# A nanobody against a YraN family protein

The site on this YraN family protein from Lancefieldella rimae poses a mixed chemical problem. A helix carries exposed nonpolar side chains beside basic ones, a neighbouring strand offers backbone hydrogen bonds, and a loop contributes a tryptophan. The binder, a 118-residue nanobody, has to meet them all in one pose.

Target: MGEQLAADYLAERGYKIIQRNWRCKGGGEADIIAQDGDVYVMVEVKTRRMLQADVNLMPELAVTAQKQRMYRKMALLYLAFHGQVSMIRFDVIAINLVAEHNASLRHLIGAFSWDENV

Starting nanobody: QVQLQESGGGLVQAGGSLRLSCAASGTAVNGELGGWYRQAPGKEREFVATIYEGDGTNYADSVKGRFTISRDNAKNTVYLQMNSLKPEDTAVYYCAVALFGFIIKFYWGQGTQVTVSS

Computed backbone of the complex, before any changes:
Amino acid sequence: MGEQLAADYLAERGYKIIQRNWRCKGGGEADIIAQDGDVYVMVEVKTRRMLQADVNLMPELAVTAQKQRMYRKMALLYLAFHGQVSMIRFDVIAINLVAEHNASLRHLIGAFSWDENV
Amino acid sequence: QVQLQESGGGLVQAGGSLRLSCAASGTAVNGELGGWYRQAPGKEREFVATIYEGDGTNYADSVKGRFTISRDNAKNTVYLQMNSLKPEDTAVYYCAVALFGFIIKFYWGQGTQVTVSS
């Protein structure tokens, strides 16, 4: 349910859906892989039921250091099998299913901060 | 600016060995990746080996047991030890690094030619 809503949302905004439910060795999974121009976007879809439509009250959207390490590993493994990929971004789509057959959706583009020198 | 310099390529007879080096400047290789890819004439670039955080490695099936990837973070260098070389290993070998930020970008070296004669 939520994953299909996220895929439809991305397609409506011009993303090209590349694949779904990609898994890597070591347990990481991207629910959707989409292309936003030249950027490959790995999307995690988070769905929950709430009485209100405001997804800003979903603390589980925070990206921990452990989660960032998993995302980095996923990017490396994806490149290993898709050598033409040059840019990867991680997004989160949070979907609240409101009790009256309504859903709200928030697309968190670039869902973790980087504090590293380059 | 990220700059990658491959070295160690050349002409070798089948069964021989070569060690490729990829020295990074302008950023640290501990930016989470060293990887090696290769491209034979008229073919797509293909994955050879990668090394990621925690020194986990992954290899293409065609090179498992013959090639070993390693890195020296103090020297910002990634290595590919190639043993038991075969004519089908003939290709230009490219190293790649990932820089993590809002968008994860992959950078490629200029390549080094490896030619394995029978």

Numbering runs sequentially along each chain, not by an antibody scheme. All structures here, and all verdicts on whether an edit strengthens, weakens or preserves binding, are computed rather than measured. Each mutant is built on and compared with the baseline, the best design so far.

## 1. G101R

The binder's G101, in CDR3, hydrogen-bonds through its backbone to target W114. For this binder, G101R is predicted to hinder binding. The mutant has no reliable pose, so the cause is uncertain; a long, positive side chain may be awkward near a site already rich in arginine.

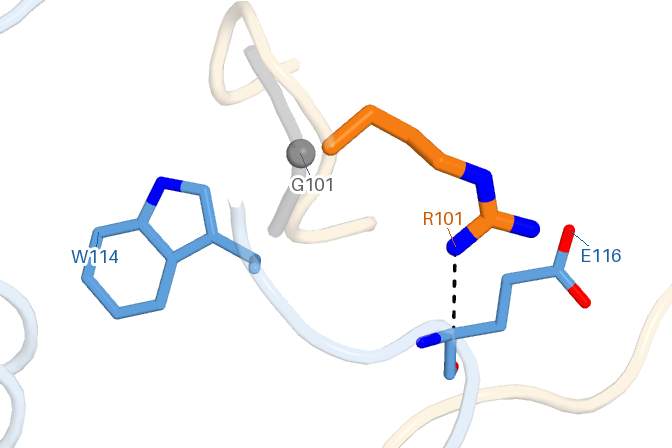
G101R beside target W114 and E116, with the old side chain gray, the new one orange and target residues blue. Throughout, dashed lines are the polar contacts of just the one model drawn; some don't hold up in repeat predictions, and the text doesn't count them.

## 2. F106Y

F106 in CDR3 rests against target L79, S86 and I88 and pairs its backbone with S86. F106Y reduces predicted engagement relative to the baseline. No dependable pose emerges. Tyrosine adds only a hydroxyl, which may lack room or a hydrogen-bond partner in these largely nonpolar surroundings.

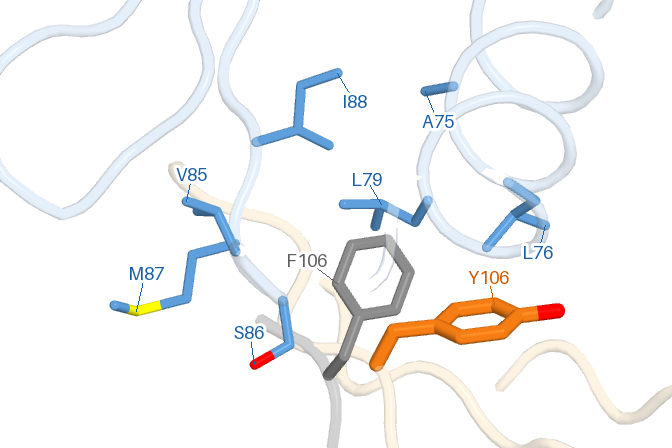
F106Y among target A75, L76, L79 and V85 through I88.

## 3. N58S and L99P

N58 in CDR2 only grazes target L77, and L99 in CDR3 makes no consistent contact. Against the target, this mutant is predicted to perform worse than the baseline. Its placement is uncertain. Proline could distort CDR3, but its effect cannot be separated from the serine's.

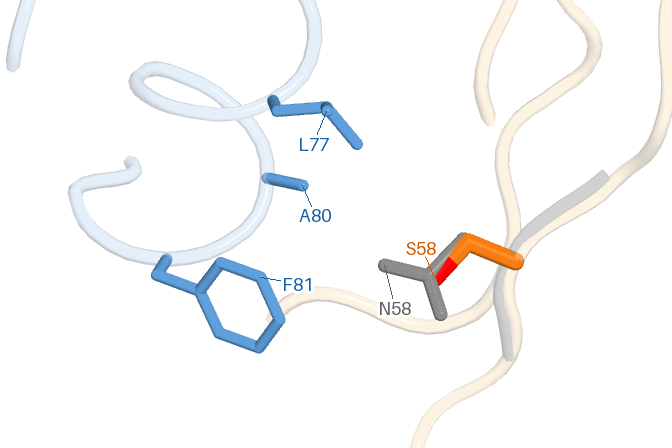
N58S near target L77, A80 and F81, with the mutant overlaid on the earlier pose.

## 4. F102M and F106Y

In CDR3, F102 lies against target R89, I109 and G110, while F106 meets L79, S86 and I88. Together, the edits are predicted to hinder binding, and the mutant finds no convincing pose. F106Y is already unfavorable alone, so little can be learned about M102.

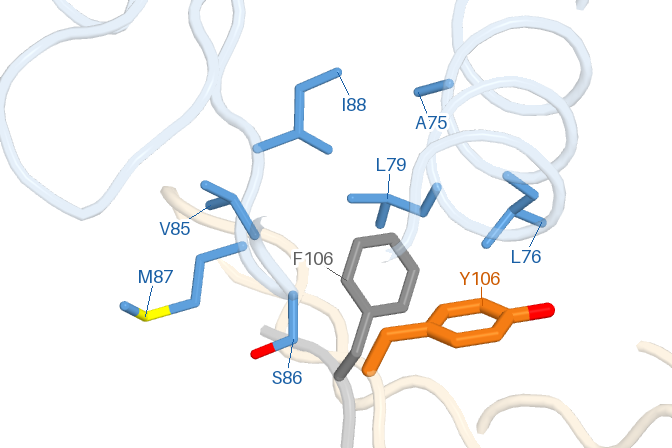
F106Y with target A75, L76, L79 and V85 through I88.

## 5. T27M and G101Y

T27 in CDR1 has no lasting target contact; G101 makes the backbone hydrogen bond to target W114. Predicted engagement falls relative to the baseline, with no trustworthy pose. Position 101 is the likelier cause because it sits at the interface, but neither edit is tested alone.

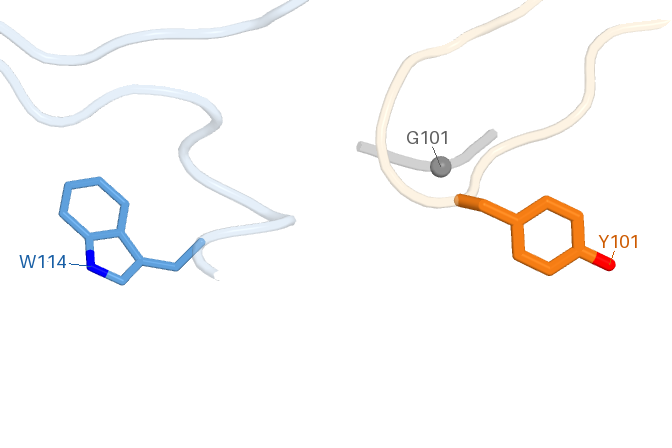
G101Y beside target W114.

## 6. Y52D

Y52 in CDR2 leans on K73 and L76 of the target helix. The Y52D mutant is predicted to perform on par with the baseline. The short aspartate makes no regular contact, which suggests that the ring contributes little in this design. The baseline keeps Y52.

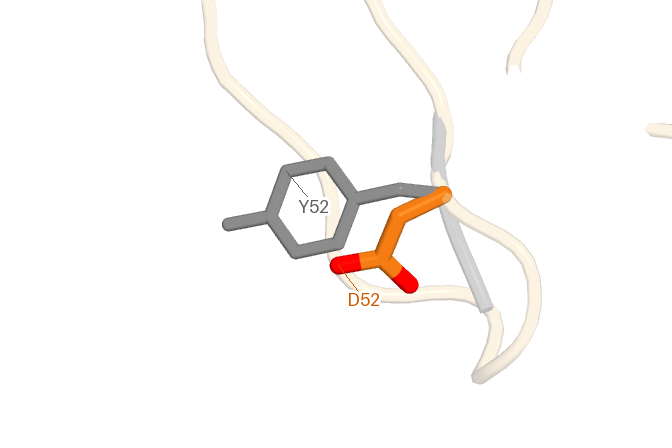
Y52D, with the old binder overlaid on the new pose and no target residue close enough to draw.

## 7. E53N and F106G

E53 in CDR2 brushes target R69, and F106 packs between the target's helix and strand. For this binder, the pair is expected to hinder binding. The pose is unresolved. Glycine removes the whole ring and loosens the backbone, a plausible cost, though losing the charge at 53 may also matter.

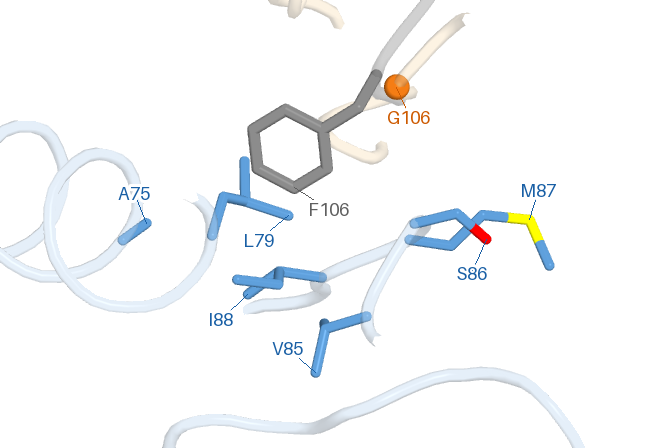
F106G amid target A75, L79 and V85 through I88.

## 8. F100E

F100 in CDR3 packs against target R72 and W114. The computed effect of F100E is reduced engagement, and no reliable pose is found. Glutamate could in principle pair with R72, but it probably cannot replace a flat ring lying against arginine and tryptophan.

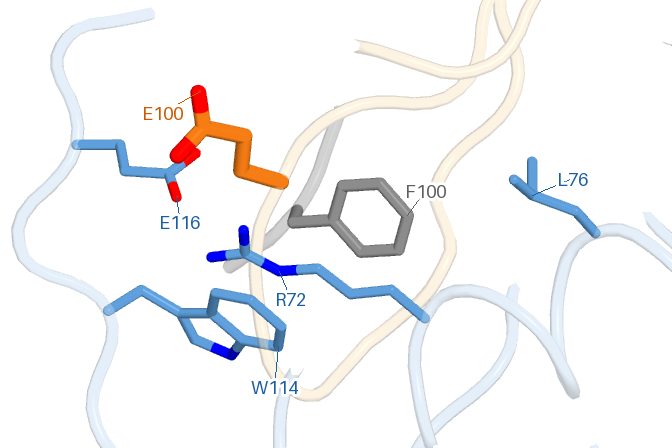
F100E near target R72, L76, W114 and E116, with the mutant overlaid on the earlier pose.

## 9. N58L

N58 in CDR2 makes only glancing contact with target L77. Against the target, the N58L mutant is predicted to perform far better than the baseline. L58 packs against both L77 and F81, while binder E32 picks up target L76 and Y52 lets go of it. Leucine is close to asparagine in size but nonpolar, so the gain probably comes from covering this hydrophobic end of the helix. This mutant becomes the baseline.

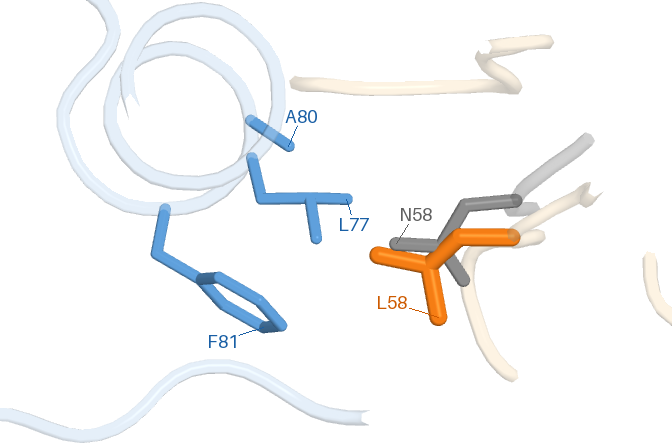
N58L beside target L77, A80 and F81.

## 10. F102R and I104V

F102 contacts target R89, I109 and G110. I104, also in CDR3, pairs its backbone with target I88 and packs against I88, F90 and W114. For this binder, the two edits are predicted to help binding.

R102 only skims R89, G110 and W114. V104 keeps the backbone pairing and the packing on I88 and W114, but loses F90. Valine retains the β-branching that suits a strand, and arginine may tolerate solvent better than phenylalanine, yet the contacts do not explain the gain and neither edit can take the credit. Both join L58 in the baseline.

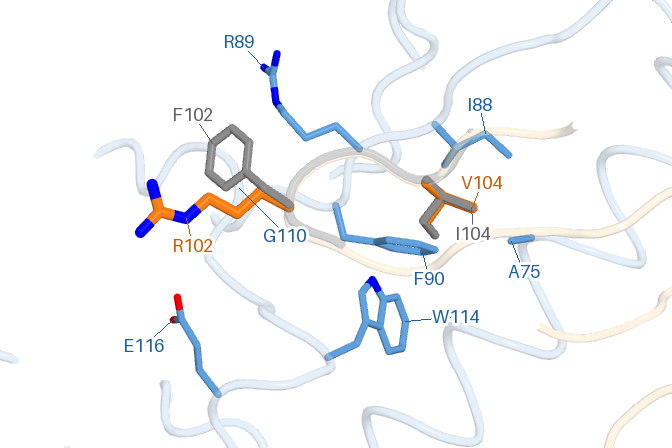
I104V and F102R with target A75, I88, R89, F90, G110, W114 and E116.

## 11. L58R and G101Y

L58 covers target L77 and F81, and G101 hydrogen-bonds to target W114. Predicted engagement drops sharply relative to the baseline, and no credible pose remains. A charge on the hydrophobic patch is a likely liability, but G101Y also appears in unfavorable mutant 5 and may share the blame.

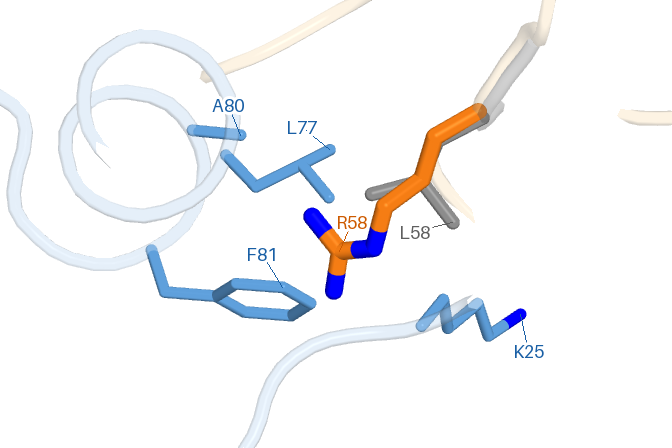
L58R near target K25, L77, A80 and F81, with the mutant overlaid on the earlier pose.

## 12. F106M

In this baseline, F106 touches target A75, L79, V85, S86 and I88. The F106M mutant is predicted to perform far worse. M106 keeps L79 and the packing and backbone bond with S86, but loses A75, V85 and I88. Binder Y37 also loses target L79 and its hydrogen bond to A80; gains elsewhere, including a salt bridge from binder E32 to R72, do not compensate. A flexible methionine apparently fills this pocket less well than the ring.

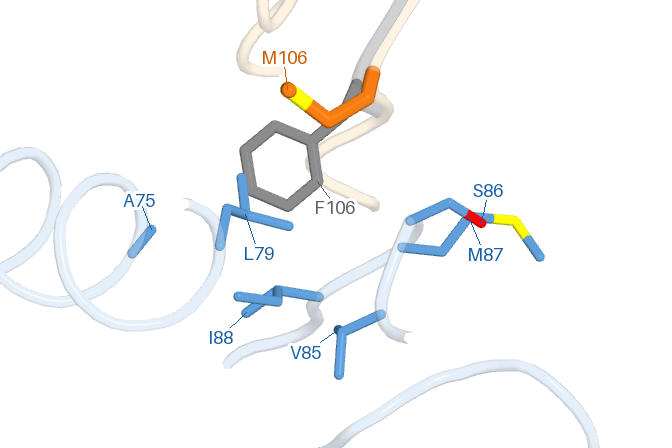
F106M among target A75, L79 and V85 through I88.

## 13. F100D and G101L

F100 lies against target R72 and W114, and G101 bonds to W114 through its backbone. For this binder, the pair is predicted to hinder binding severely. The model gives no firm pose. Aspartate may repeat the problem of F100E, although the leucine's share is unknown.

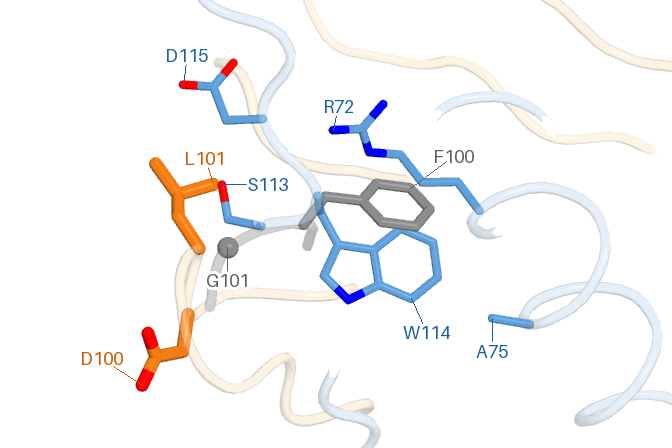
G101L and F100D near target R72, A75, S113, W114 and D115.

## 14. V104L

V104 pairs its backbone with target I88 and packs against I88 and W114. V104L greatly reduces computed engagement. L104 keeps those contacts and reaches target L76, but the pose shifts. Binder L33 and F100 now meet L76 while E32 loses it, and Y37 loses target L79 and its hydrogen bond to A80. Leucine branches farther from the backbone than valine or isoleucine, and that shape may push the binder out of position.

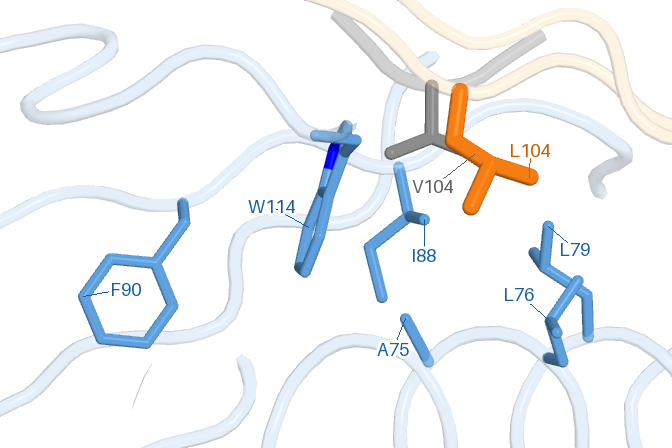
V104L among target A75, L76, L79, I88, F90 and W114.

## 15. E32L and F100L

E32 in CDR1 rests on target L76, and F100 on R72 and W114. Against the target, this mutant is predicted to perform far worse than the baseline. L32 makes no stable contact, while L100 keeps R72 and W114 and adds D115 and V118. Binder G101 switches its hydrogen bond from W114 to S113, I103 loses target R89, and Y37 loses L79. CDR3 seems to settle less favorably despite its new contacts, though either edit could be responsible.

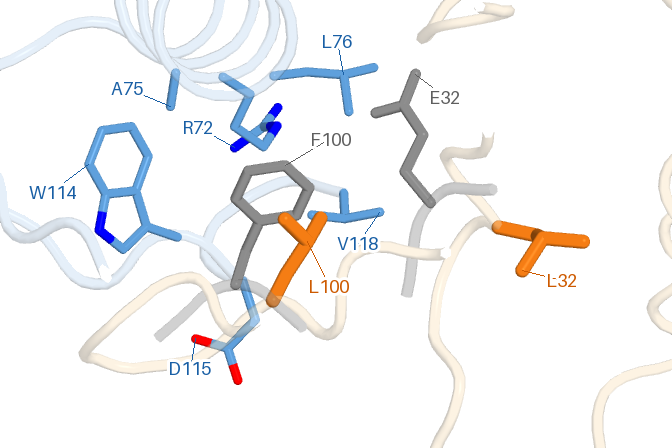
F100L and E32L with target R72, A75, L76, W114, D115 and V118.

## 16. G101E

G101 contributes its backbone hydrogen bond to target W114. For this binder, G101E is predicted to be binding-neutral. E101 has no persistent contact. Binder F100 gains target A75 and V104 gains F90, while E53 loses its salt bridge to R69. Neither glycine nor its hydrogen bond appears essential, and the basic site may tolerate an acid better than arginine, though those edits are made on different baselines. G101 stays.

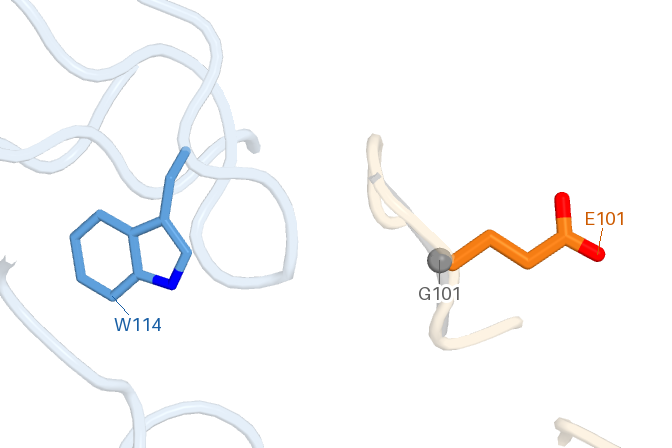
G101E beside target W114.

## 17. F100L

F100 packs against target R72 and W114, and this time it is edited alone. F100L sharply reduces predicted engagement relative to the baseline, leaving no dependable pose. With glutamate also unfavorable, the position seems to need the broad aromatic face, since nonpolar character alone is not enough.

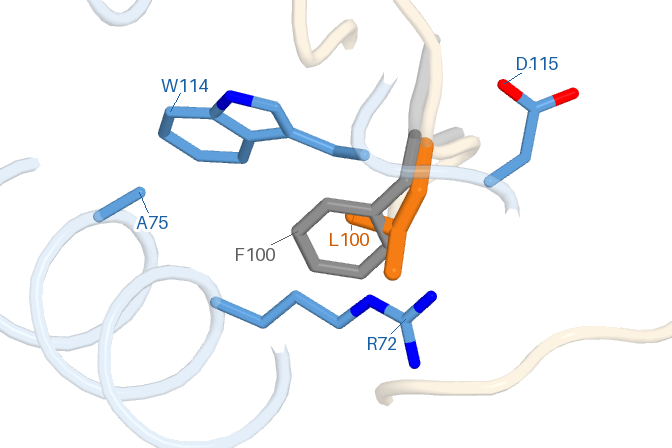
F100L near target R72, A75, W114 and D115.

## The best design

Mutant 10 is the best overall, carrying N58L, F102R and I104V. It is predicted to bind far better than the starting nanobody, and its interface is modelled with confidence.

Final nanobody: QVQLQESGGGLVQAGGSLRLSCAASGTAVNGELGGWYRQAPGKEREFVATIYEGDGTLYADSVKGRFTISRDNAKNTVYLQMNSLKPEDTAVYYCAVALFGRIVKFYWGQGTQVTVSS

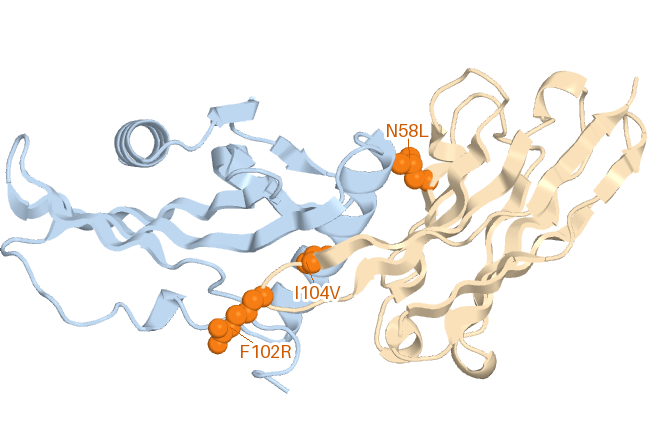
The whole final complex, with the target pale blue, the binder pale orange and side chains that differ from the start as orange spheres.

## What this target wants

The predictions favor a binder whose CDR3 pairs with the target's strand, through V104 to I88 and F106 to S86. Position 104 suits a β-branched side chain, valine or isoleucine. Phenylalanine is preferred at 106, between helix and strand, and at 100, against target R72 and W114.

On the helix, the clearest predicted gain comes from nonpolar leucine at binder position 58, covering target L77 and F81. Framework residues Y37, F47 and W108 complete the packing around target L79 and A80, though none is varied here. The binder's periphery looks more forgiving: aspartate at 52 and glutamate at 101 are tolerated, and arginine at 102 is favorable in company with V104.

The predictions argue against tyrosine or methionine at 106, glutamate or leucine at 100, leucine at 104 and arginine at 101. They favor matching the shape of each pocket over simply adding hydrophobic contact.